A tryptophan on one of the target's helices anchors this site, and the binder, a nanobody, gathers hydrophobic side chains around it. The target is an acylphosphatase from Bacteroidales. All the structures here, and every verdict on whether a change helps or hurts binding, are computed rather than measured.

Target sequence: MKSVAITVKGRVQGVGYRFFILRHAKELGVKGFVKNLTNGDVYIEATGTPEQIDTLVKHCWSGPISSIVKEVIVEDSPNAHSSLFAIIS

Starting nanobody: QLQLVESGGGLVQPGGSLRLSCEASGFTFIIDIMGWYRQAPGKQRELVAFILIDGFTRYADSVKGRFTISRDNAKNTVYLQMNSLRPEDTAIYYCAAIIIGAGSIGQYWGKGTPVTVSS

Modelled complex:
Amino acid sequence: MKSVAITVKGRVQGVGYRFFILRHAKELGVKGFVKNLTNGDVYIEATGTPEQIDTLVKHCWSGPISSIVKEVIVEDSPNAHSSLFAIIS
Amino acid sequence: QLQLVESGGGLVQPGGSLRLSCEASGFTFIIDIMGWYRQAPGKQRELVAFILIDGFTRYADSVKGRFTISRDNAKNTVYLQMNSLRPEDTAIYYCAAIIIGAGSIGQYWGKGTPVTVSS
């Protein structure tokens, strides 16, 4: 199991991005959350196997049809999650 | 040694075309995501386009309909066909390789190829 913090930059708010990530995280069985940041970024914390996280990161790059992802930053996180993946504020 | 080498930049008149190429060498696998970013003087680097291993593409709004990204997976090479060029397309164009694995991400950059659109 591995825990990461993911920051997604680009046109990623107001385009269905958080729902897109929620759907894929639930399908994968990844635990954690996704939220909008005030600077326009989307922030994710995720716990899963390395393979689950790799798949989630691929989805972070593709995004929903109305999004334009410019950068995805992935860092190790000390915060392990066991709760069902959720959108938070 | 892992290298990204861009080519195809140069000086072109407005309305003209250029084709950029970037070959990634030293990788023993097909790169997950390849792309083009650009940086004009005094501005932040910005996404131009990227393409995934399966052919999925995304473009910045400013280049949609004018630029086309493609790749040759066997050669780990990415191309950018730039048509209907405008003065605001003037920048250094950087190739990027993005590798996803072991729950992390690696990014590699070329040295850049300059593109100048001027009469």

Numbering runs sequentially along each chain, with no antibody scheme. The binder's Ile33, Phe50, Ile98 and Ile105 surround that tryptophan, Trp61, while CDR3 also reaches target Lys2 and Asp54, and CDR2 faces target Ser62. Each variant is compared with its parent, the best design up to that point.

## I100H

The I100H variant is one to drop, as it is predicted to bind far worse. In the parent, CDR3's Ile100 lies against Asp54, Val57 and Lys58 on the target helix. Histidine replaces a branched hydrocarbon with a flat, polar ring, probably a poor partner for the valine. No reliable complex emerges, so its new contacts are unknown.

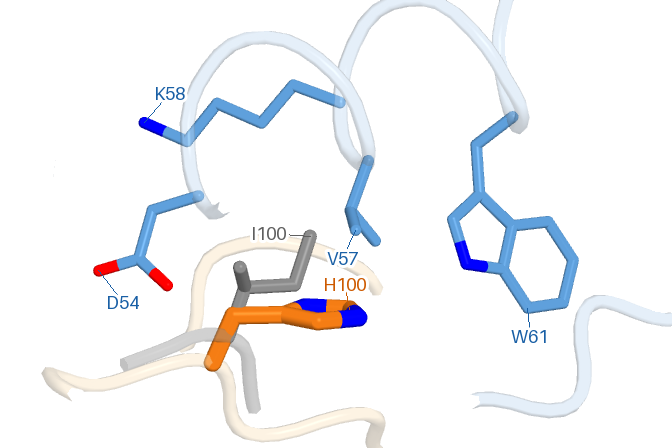
I100H overlaid on the parent's pose, with the old side chain gray, the new one orange, and target Asp54, Val57, Lys58 and Trp61 blue. In every panel, a dashed line is a polar contact in that particular model; the text counts only contacts that most of the models share.

## I100L+G103Y

According to the prediction, I100L+G103Y makes the binder much worse at holding the target. Leucine keeps position 100 hydrophobic but moves the branch point. Tyrosine adds bulk at CDR3's Gly103, which makes backbone hydrogen bonds to target Lys2 and Asp54. The variant cannot be placed with confidence, and either substitution could be responsible.

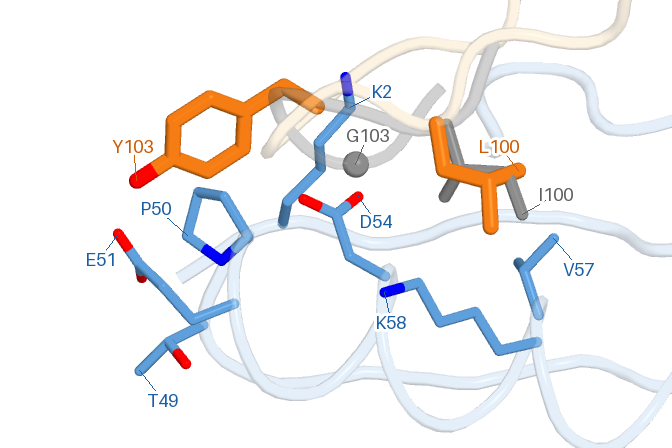
I100L+G103Y on the parent's pose, near target Lys2, Pro50, Asp54, Val57 and Lys58.

## D32Q+I33M

Following D32Q+I33M, the binder is expected to bind far more weakly. In CDR1, neutral glutamine cannot reproduce Asp32's salt bridge to target Lys58, and methionine is floppier than the isoleucine resting on target Trp61. Both are plausible costs, though there is no dependable structure to check them against.

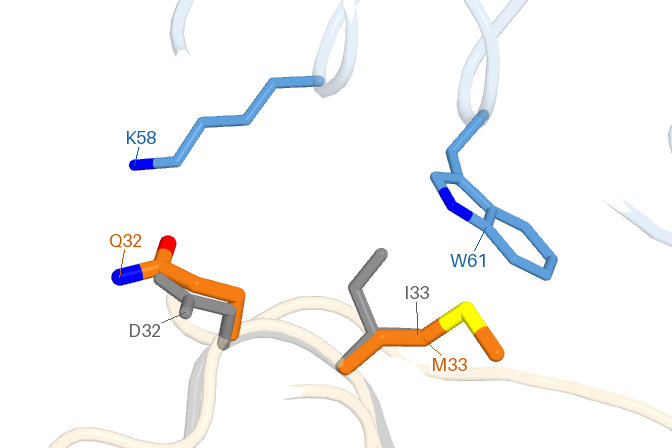
D32Q+I33M superimposed on the parent, beside target Lys58 and Trp61.

## F56D+R58E+G103R

The F56D+R58E+G103R variant is out, with far worse predicted binding. In the parent's CDR2, Phe56 leans on target Ser62, and Arg58 hydrogen-bonds to the target backbone at Ser62, Gly63, Pro64 and Ser67. Glutamate cannot donate such bonds, and an arginine at 103 would bring positive charge toward target Lys2. The binding mode is uncertain, so neither explanation is established.

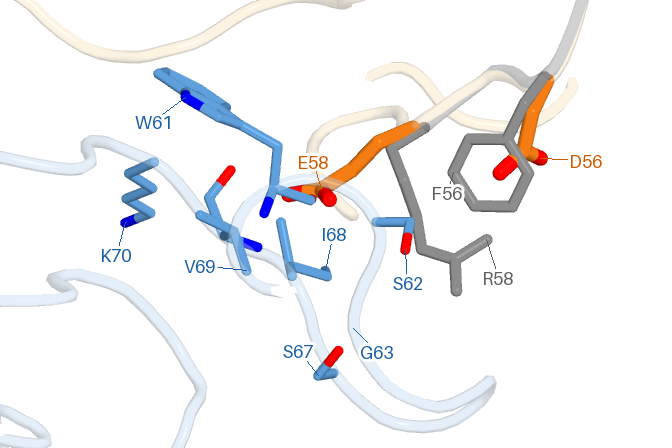
F56D and R58E on the parent's pose, facing target Trp61, Ser62, Gly63 and Ser67.

## I100H+G103Y

The prediction has I100H+G103Y leaving the binder much less able to hold the target. This pair alters both Ile100's packing on the target helix and the glycine that bonds to target Lys2 and Asp54, and it yields no trustworthy pose. Since I100H is already very costly alone, this says little about the tyrosine.

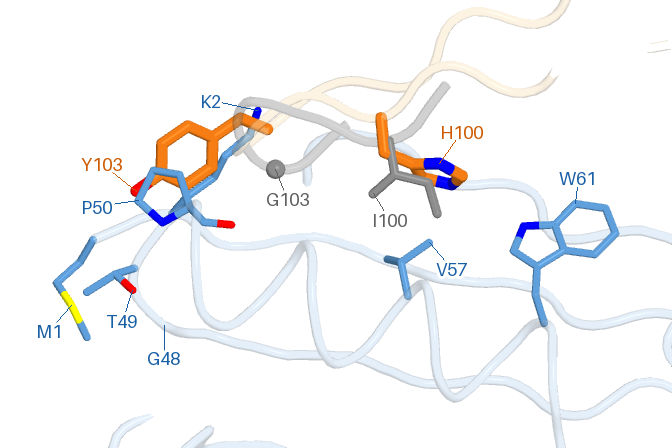
I100H+G103Y overlaid on the parent, with target Lys2, Pro50, Val57 and Trp61.

## F56R

With F56R, the binder is predicted to bind more strongly, and this becomes the parent. The old phenylalanine rests on target Ser62, whereas the arginine only grazes it. Nearby, binder Arg58 gains packing against Ser62 and loses its bond to the backbone of target Pro64. A polar side chain may suit this polar edge better, but the contacts don't clearly explain the gain.

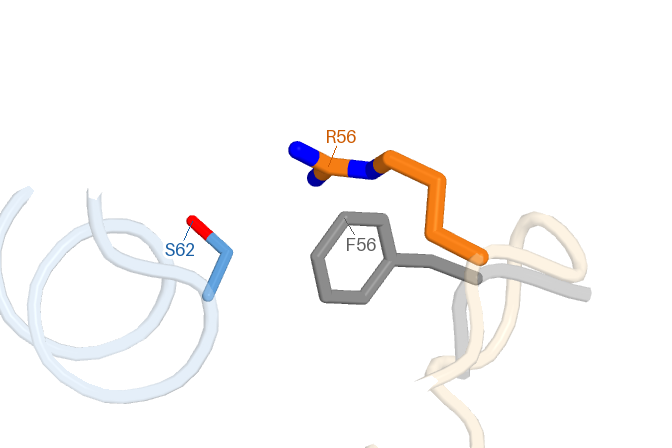
F56R beside target Ser62.

## R56S+A102G

The R56S+A102G variant is a keeper, predicted to bind better, and both substitutions carry forward. Binder Ser56 makes no lasting contact, and Arg58 gives up its bond to the backbone of target Gly63. In CDR3, Gly102 retains alanine's backbone hydrogen bonds to target Lys2 and Asp54. With no contact gained, one possibility is that glycine lets the loop make those bonds with less strain.

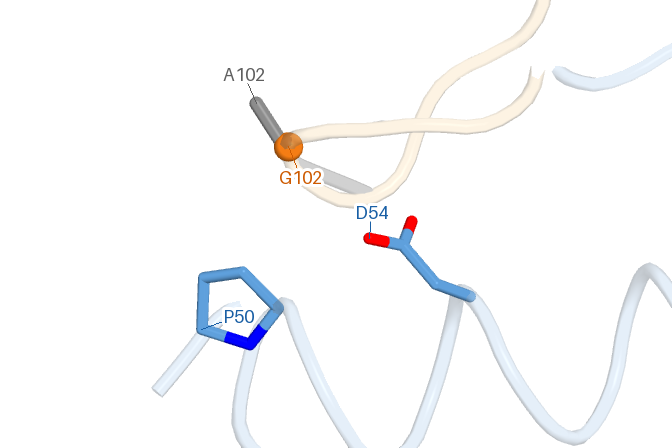
A102G next to target Pro50 and Asp54.

## G102S

By the prediction, G102S makes the binder worse at holding the target. Serine keeps the same backbone bonds to target Lys2 and Asp54, so lost contacts aren't the explanation. This single substitution does support the idea that the loop is most comfortable without a side chain here.

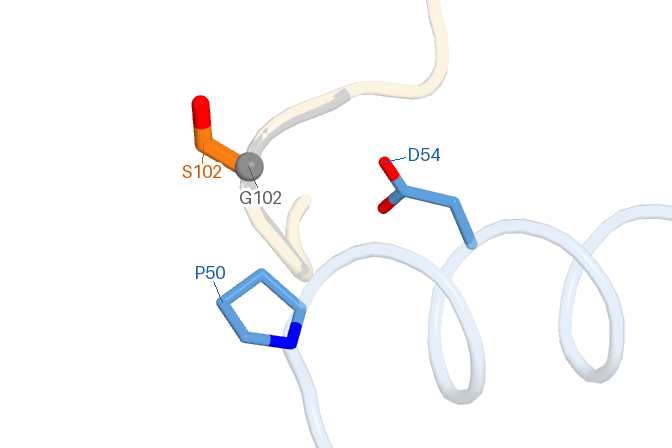
G102S next to target Pro50 and Asp54.

## I98W+G103F

After I98W+G103F, computed binding is far weaker. The parent's Ile98 sits against target Trp61, and its Gly103 lies within hydrogen-bonding reach of target Lys2 and Asp54. Large rings could crowd either spot, although no well-defined complex is available to show it.

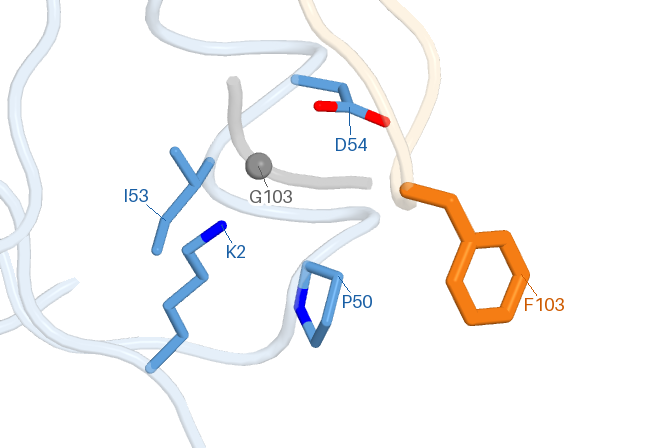
G103F on the parent's pose, among target Lys2, Pro50, Ile53 and Asp54.

## F29S+L52F+S56R

The F29S+L52F+S56R variant is predicted to bind better and takes over as parent. In CDR2, Leu52 reaches only target Ser62, while Phe52 also meets Trp61, adding an aromatic ring to the cluster around the tryptophan. Arg56 now hydrogen-bonds to target Ser62. Position 29, in CDR1, has no stable contact before or after. The CDR2 pair therefore looks the likelier source of the gain, but the three are not tested separately here.

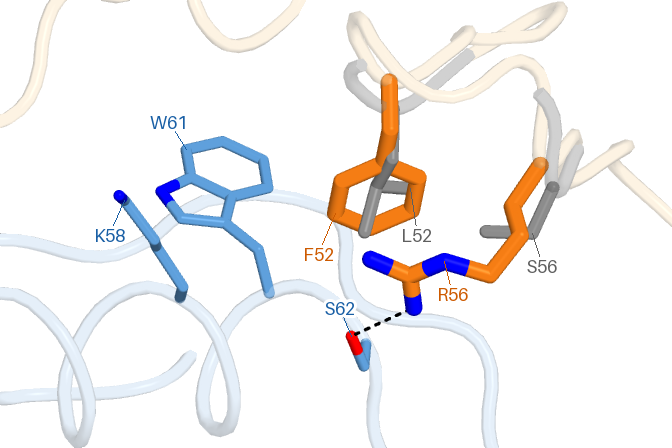
L52F and S56R with target Lys58, Trp61 and Ser62.

## I100M

According to the prediction, I100M greatly loosens the binder's hold. Methionine still touches target Val57 and Lys58, but trades Asp54 for Trp61. Being hydrophobic is apparently not enough, and isoleucine's compact, branched shape may be what fits this stretch of helix.

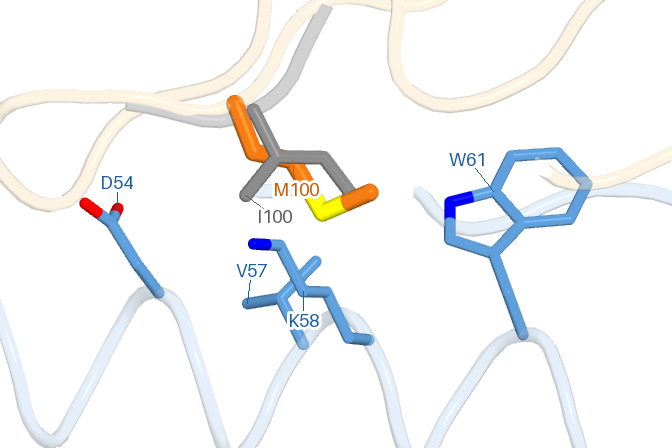
I100M against target Asp54, Val57, Lys58 and Trp61.

## G101R

Following G101R, the binder is expected to bind about as strongly as before, so the parent stays. Glycine and arginine alike only brush target Asp54, and no salt bridge forms despite the opposite charges. Binder Arg58 picks up a hydrogen bond to target Ser62 without evident benefit.

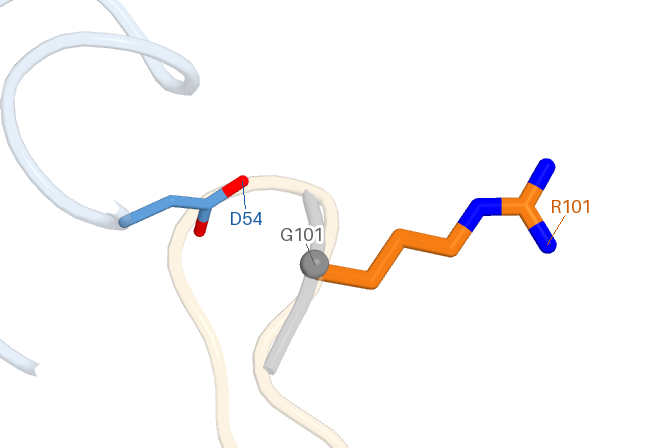
G101R near target Asp54.

## Y59W

The Y59W variant brings no real predicted gain or loss and is not kept. Either ring at this CDR2 position just skims target Ile68, which suggests a peripheral role. Binder Lys64 is no longer close to the like charge of target Arg11, but that makes no apparent difference.

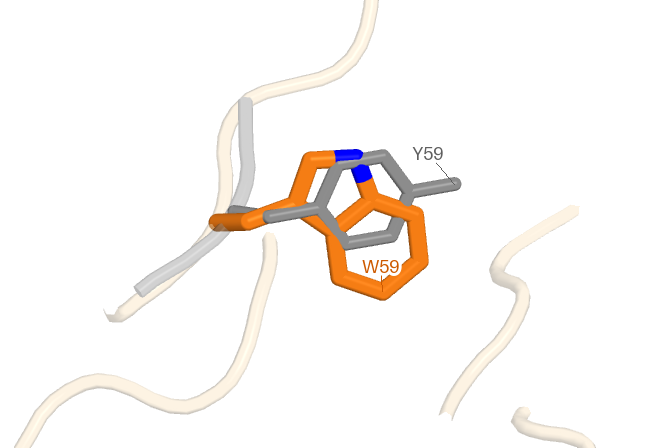
Y59W, with no target residue near enough to draw.

## D32W+F52P+S104E

In the prediction, D32W+F52P+S104E makes the binder far worse at holding the target. Trp32 lies against target Lys58 without the salt bridge, Pro52 loses target Trp61 and Ser62, and Glu104 puts a negative charge near target Asp54. Binder Ile105 gains contact with target Val57, but the binder also loses Asp61's salt bridge to target Arg11 and Gly102's bond to target Lys2. The damage may well be cumulative.

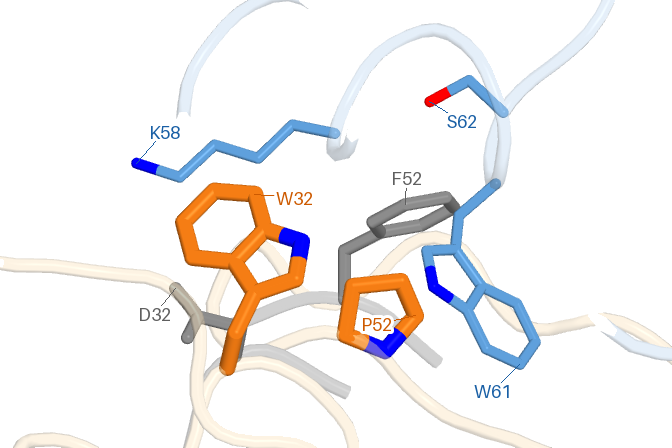
D32W and F52P with target Lys58, Trp61 and Ser62.

## F52L+S104L+I105Y

With F52L+S104L+I105Y, modelled binding is much weaker. Binder positions 52 and 105 both let go of target Trp61. Tyr105 keeps target Val74 and adds Val57 and a hydrogen bond to Asp54, while Leu104 finds no steady partner and Gly102 loses its bond to target Lys2. The new contacts seem poor compensation for thinning the cluster around the tryptophan.

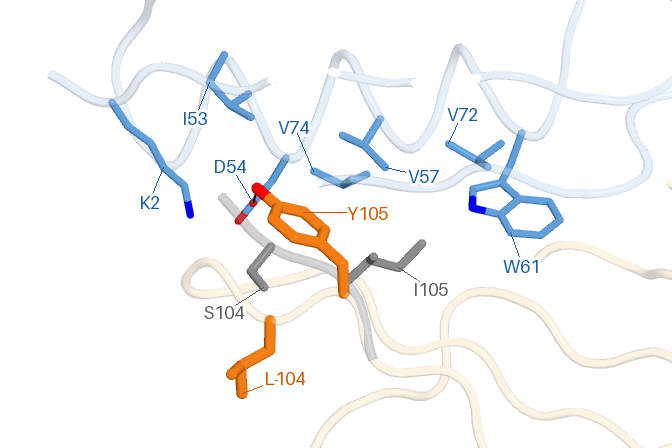
S104L and I105Y among target Lys2, Asp54, Val57, Trp61 and Val74.

## I98L+G103E+I105F

The I98L+G103E+I105F variant is dropped for far worse predicted binding. It reshapes the CDR3 isoleucines that touch target Trp61 and puts a carboxylate where Gly103 approaches target Asp54. Poor packing and charge repulsion are both candidates, but the complex is too uncertain to choose between them.

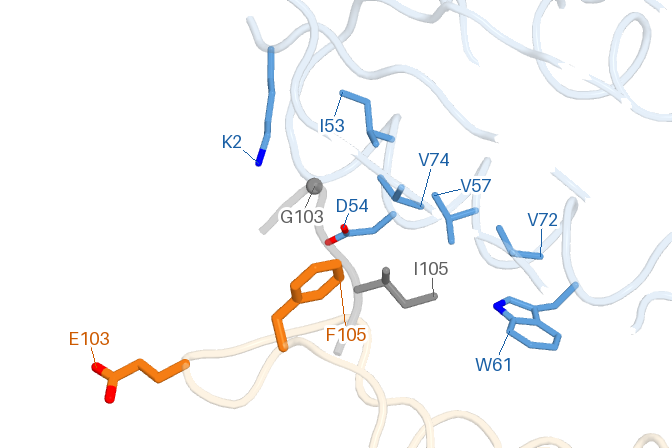
G103E and I105F overlaid on the parent, with target Lys2, Asp54, Trp61 and Val74.

## R56F+G103L+I105Y

R56F+G103L+I105Y is predicted to leave the binder with a much poorer grip. Phe56 replaces a hydrogen bond to target Ser62 with simple packing, Leu103 loses the backbone bonds to target Lys2 and Asp54, and Tyr105 keeps target Val74 but not Trp61. Binder Arg58 regains bonds to the backbone of target Gly63 and Pro64, while framework Leu47 leaves target Lys70, so the nanobody may have shifted on the site.

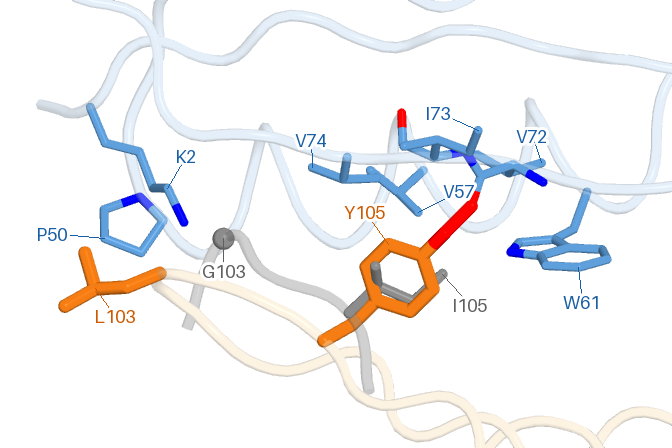
G103L and I105Y near target Lys2, Val57, Trp61 and Val74.

## I100W+G102Y

Following I100W+G102Y, expected binding is far weaker. Large aromatics replace both the isoleucine fitted against the target helix and a glycine bonded to target Lys2 and Asp54. No convincing pose results. Crowding is a reasonable guess, since smaller substitutions at each position already hurt.

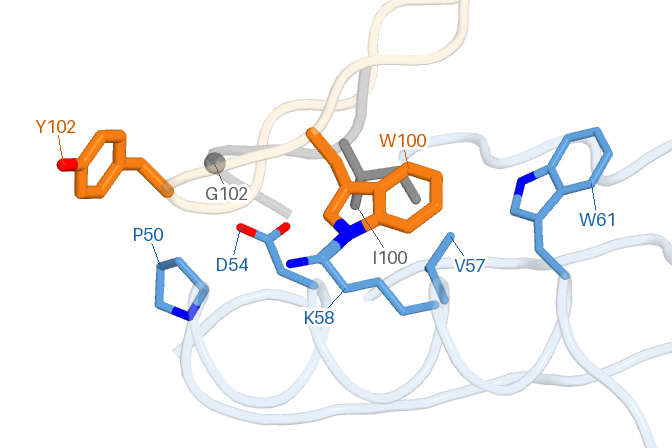
I100W+G102Y on the parent's pose, with target Pro50, Asp54, Val57, Lys58 and Trp61.

## I105W

The I105W variant is one to discard, predicted to bind far worse. The new tryptophan touches target Lys2, Val4, Ile53, Val57 and Val74 and hydrogen-bonds to Asp54. However, it gives up isoleucine's contact with target Trp61, and binder Gly102 and Gly103 both lose their bonds to target Lys2. The bulky ring seems to win its contacts by disturbing more valuable ones.

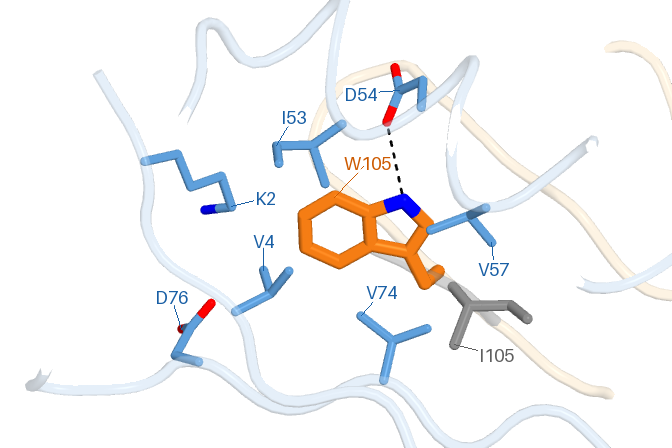
I105W among target Lys2, Val4, Ile53, Asp54, Val57 and Val74.

## The overall best and what the target wants

The best design carries F29S+L52F+F56R+A102G relative to the start. It is predicted to bind far better, with a confidently modelled interface.

Final nanobody: QLQLVESGGGLVQPGGSLRLSCEASGFTSIIDIMGWYRQAPGKQRELVAFIFIDGRTRYADSVKGRFTISRDNAKNTVYLQMNSLRPEDTAIYYCAAIIIGGGSIGQYWGKGTPVTVSS

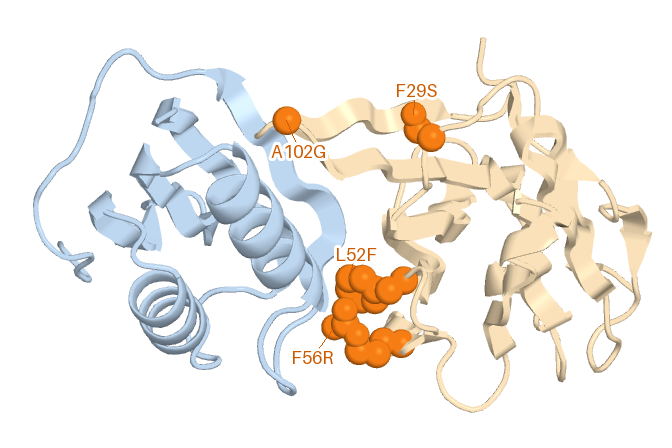
The final complex, with the target pale blue, the binder pale orange and side chains that differ from the start as orange spheres.

The predictions favor a snug hydrophobic cluster around target Trp61, made of binder Ile33, Phe50, Phe52, Ile98 and Ile105, with Ile100 alongside on the helix. Single substitutions support isoleucine at 100 and 105, while the evidence at 33, 52 and 98 comes from combinations, and Phe50 is untested.

They also favor glycines at binder 102 and 103, whose backbone bonds to target Lys2 and Asp54, though 103 is never changed alone. Beside target Ser62, arginine is preferred to phenylalanine at 56. The best design retains Arg58's hydrogen bond to the target backbone and Asp32's salt bridge to target Lys58, along with framework contacts from Tyr37 and Leu47 to target Lys70 and from Asp61 to target Arg11.

Binder positions 59 and 101 each accept a larger residue without predicted benefit. The changes to avoid are extra bulk at 100, 102, 103 or 105, and any that buy new contacts at the expense of those with target Trp61 or Lys2.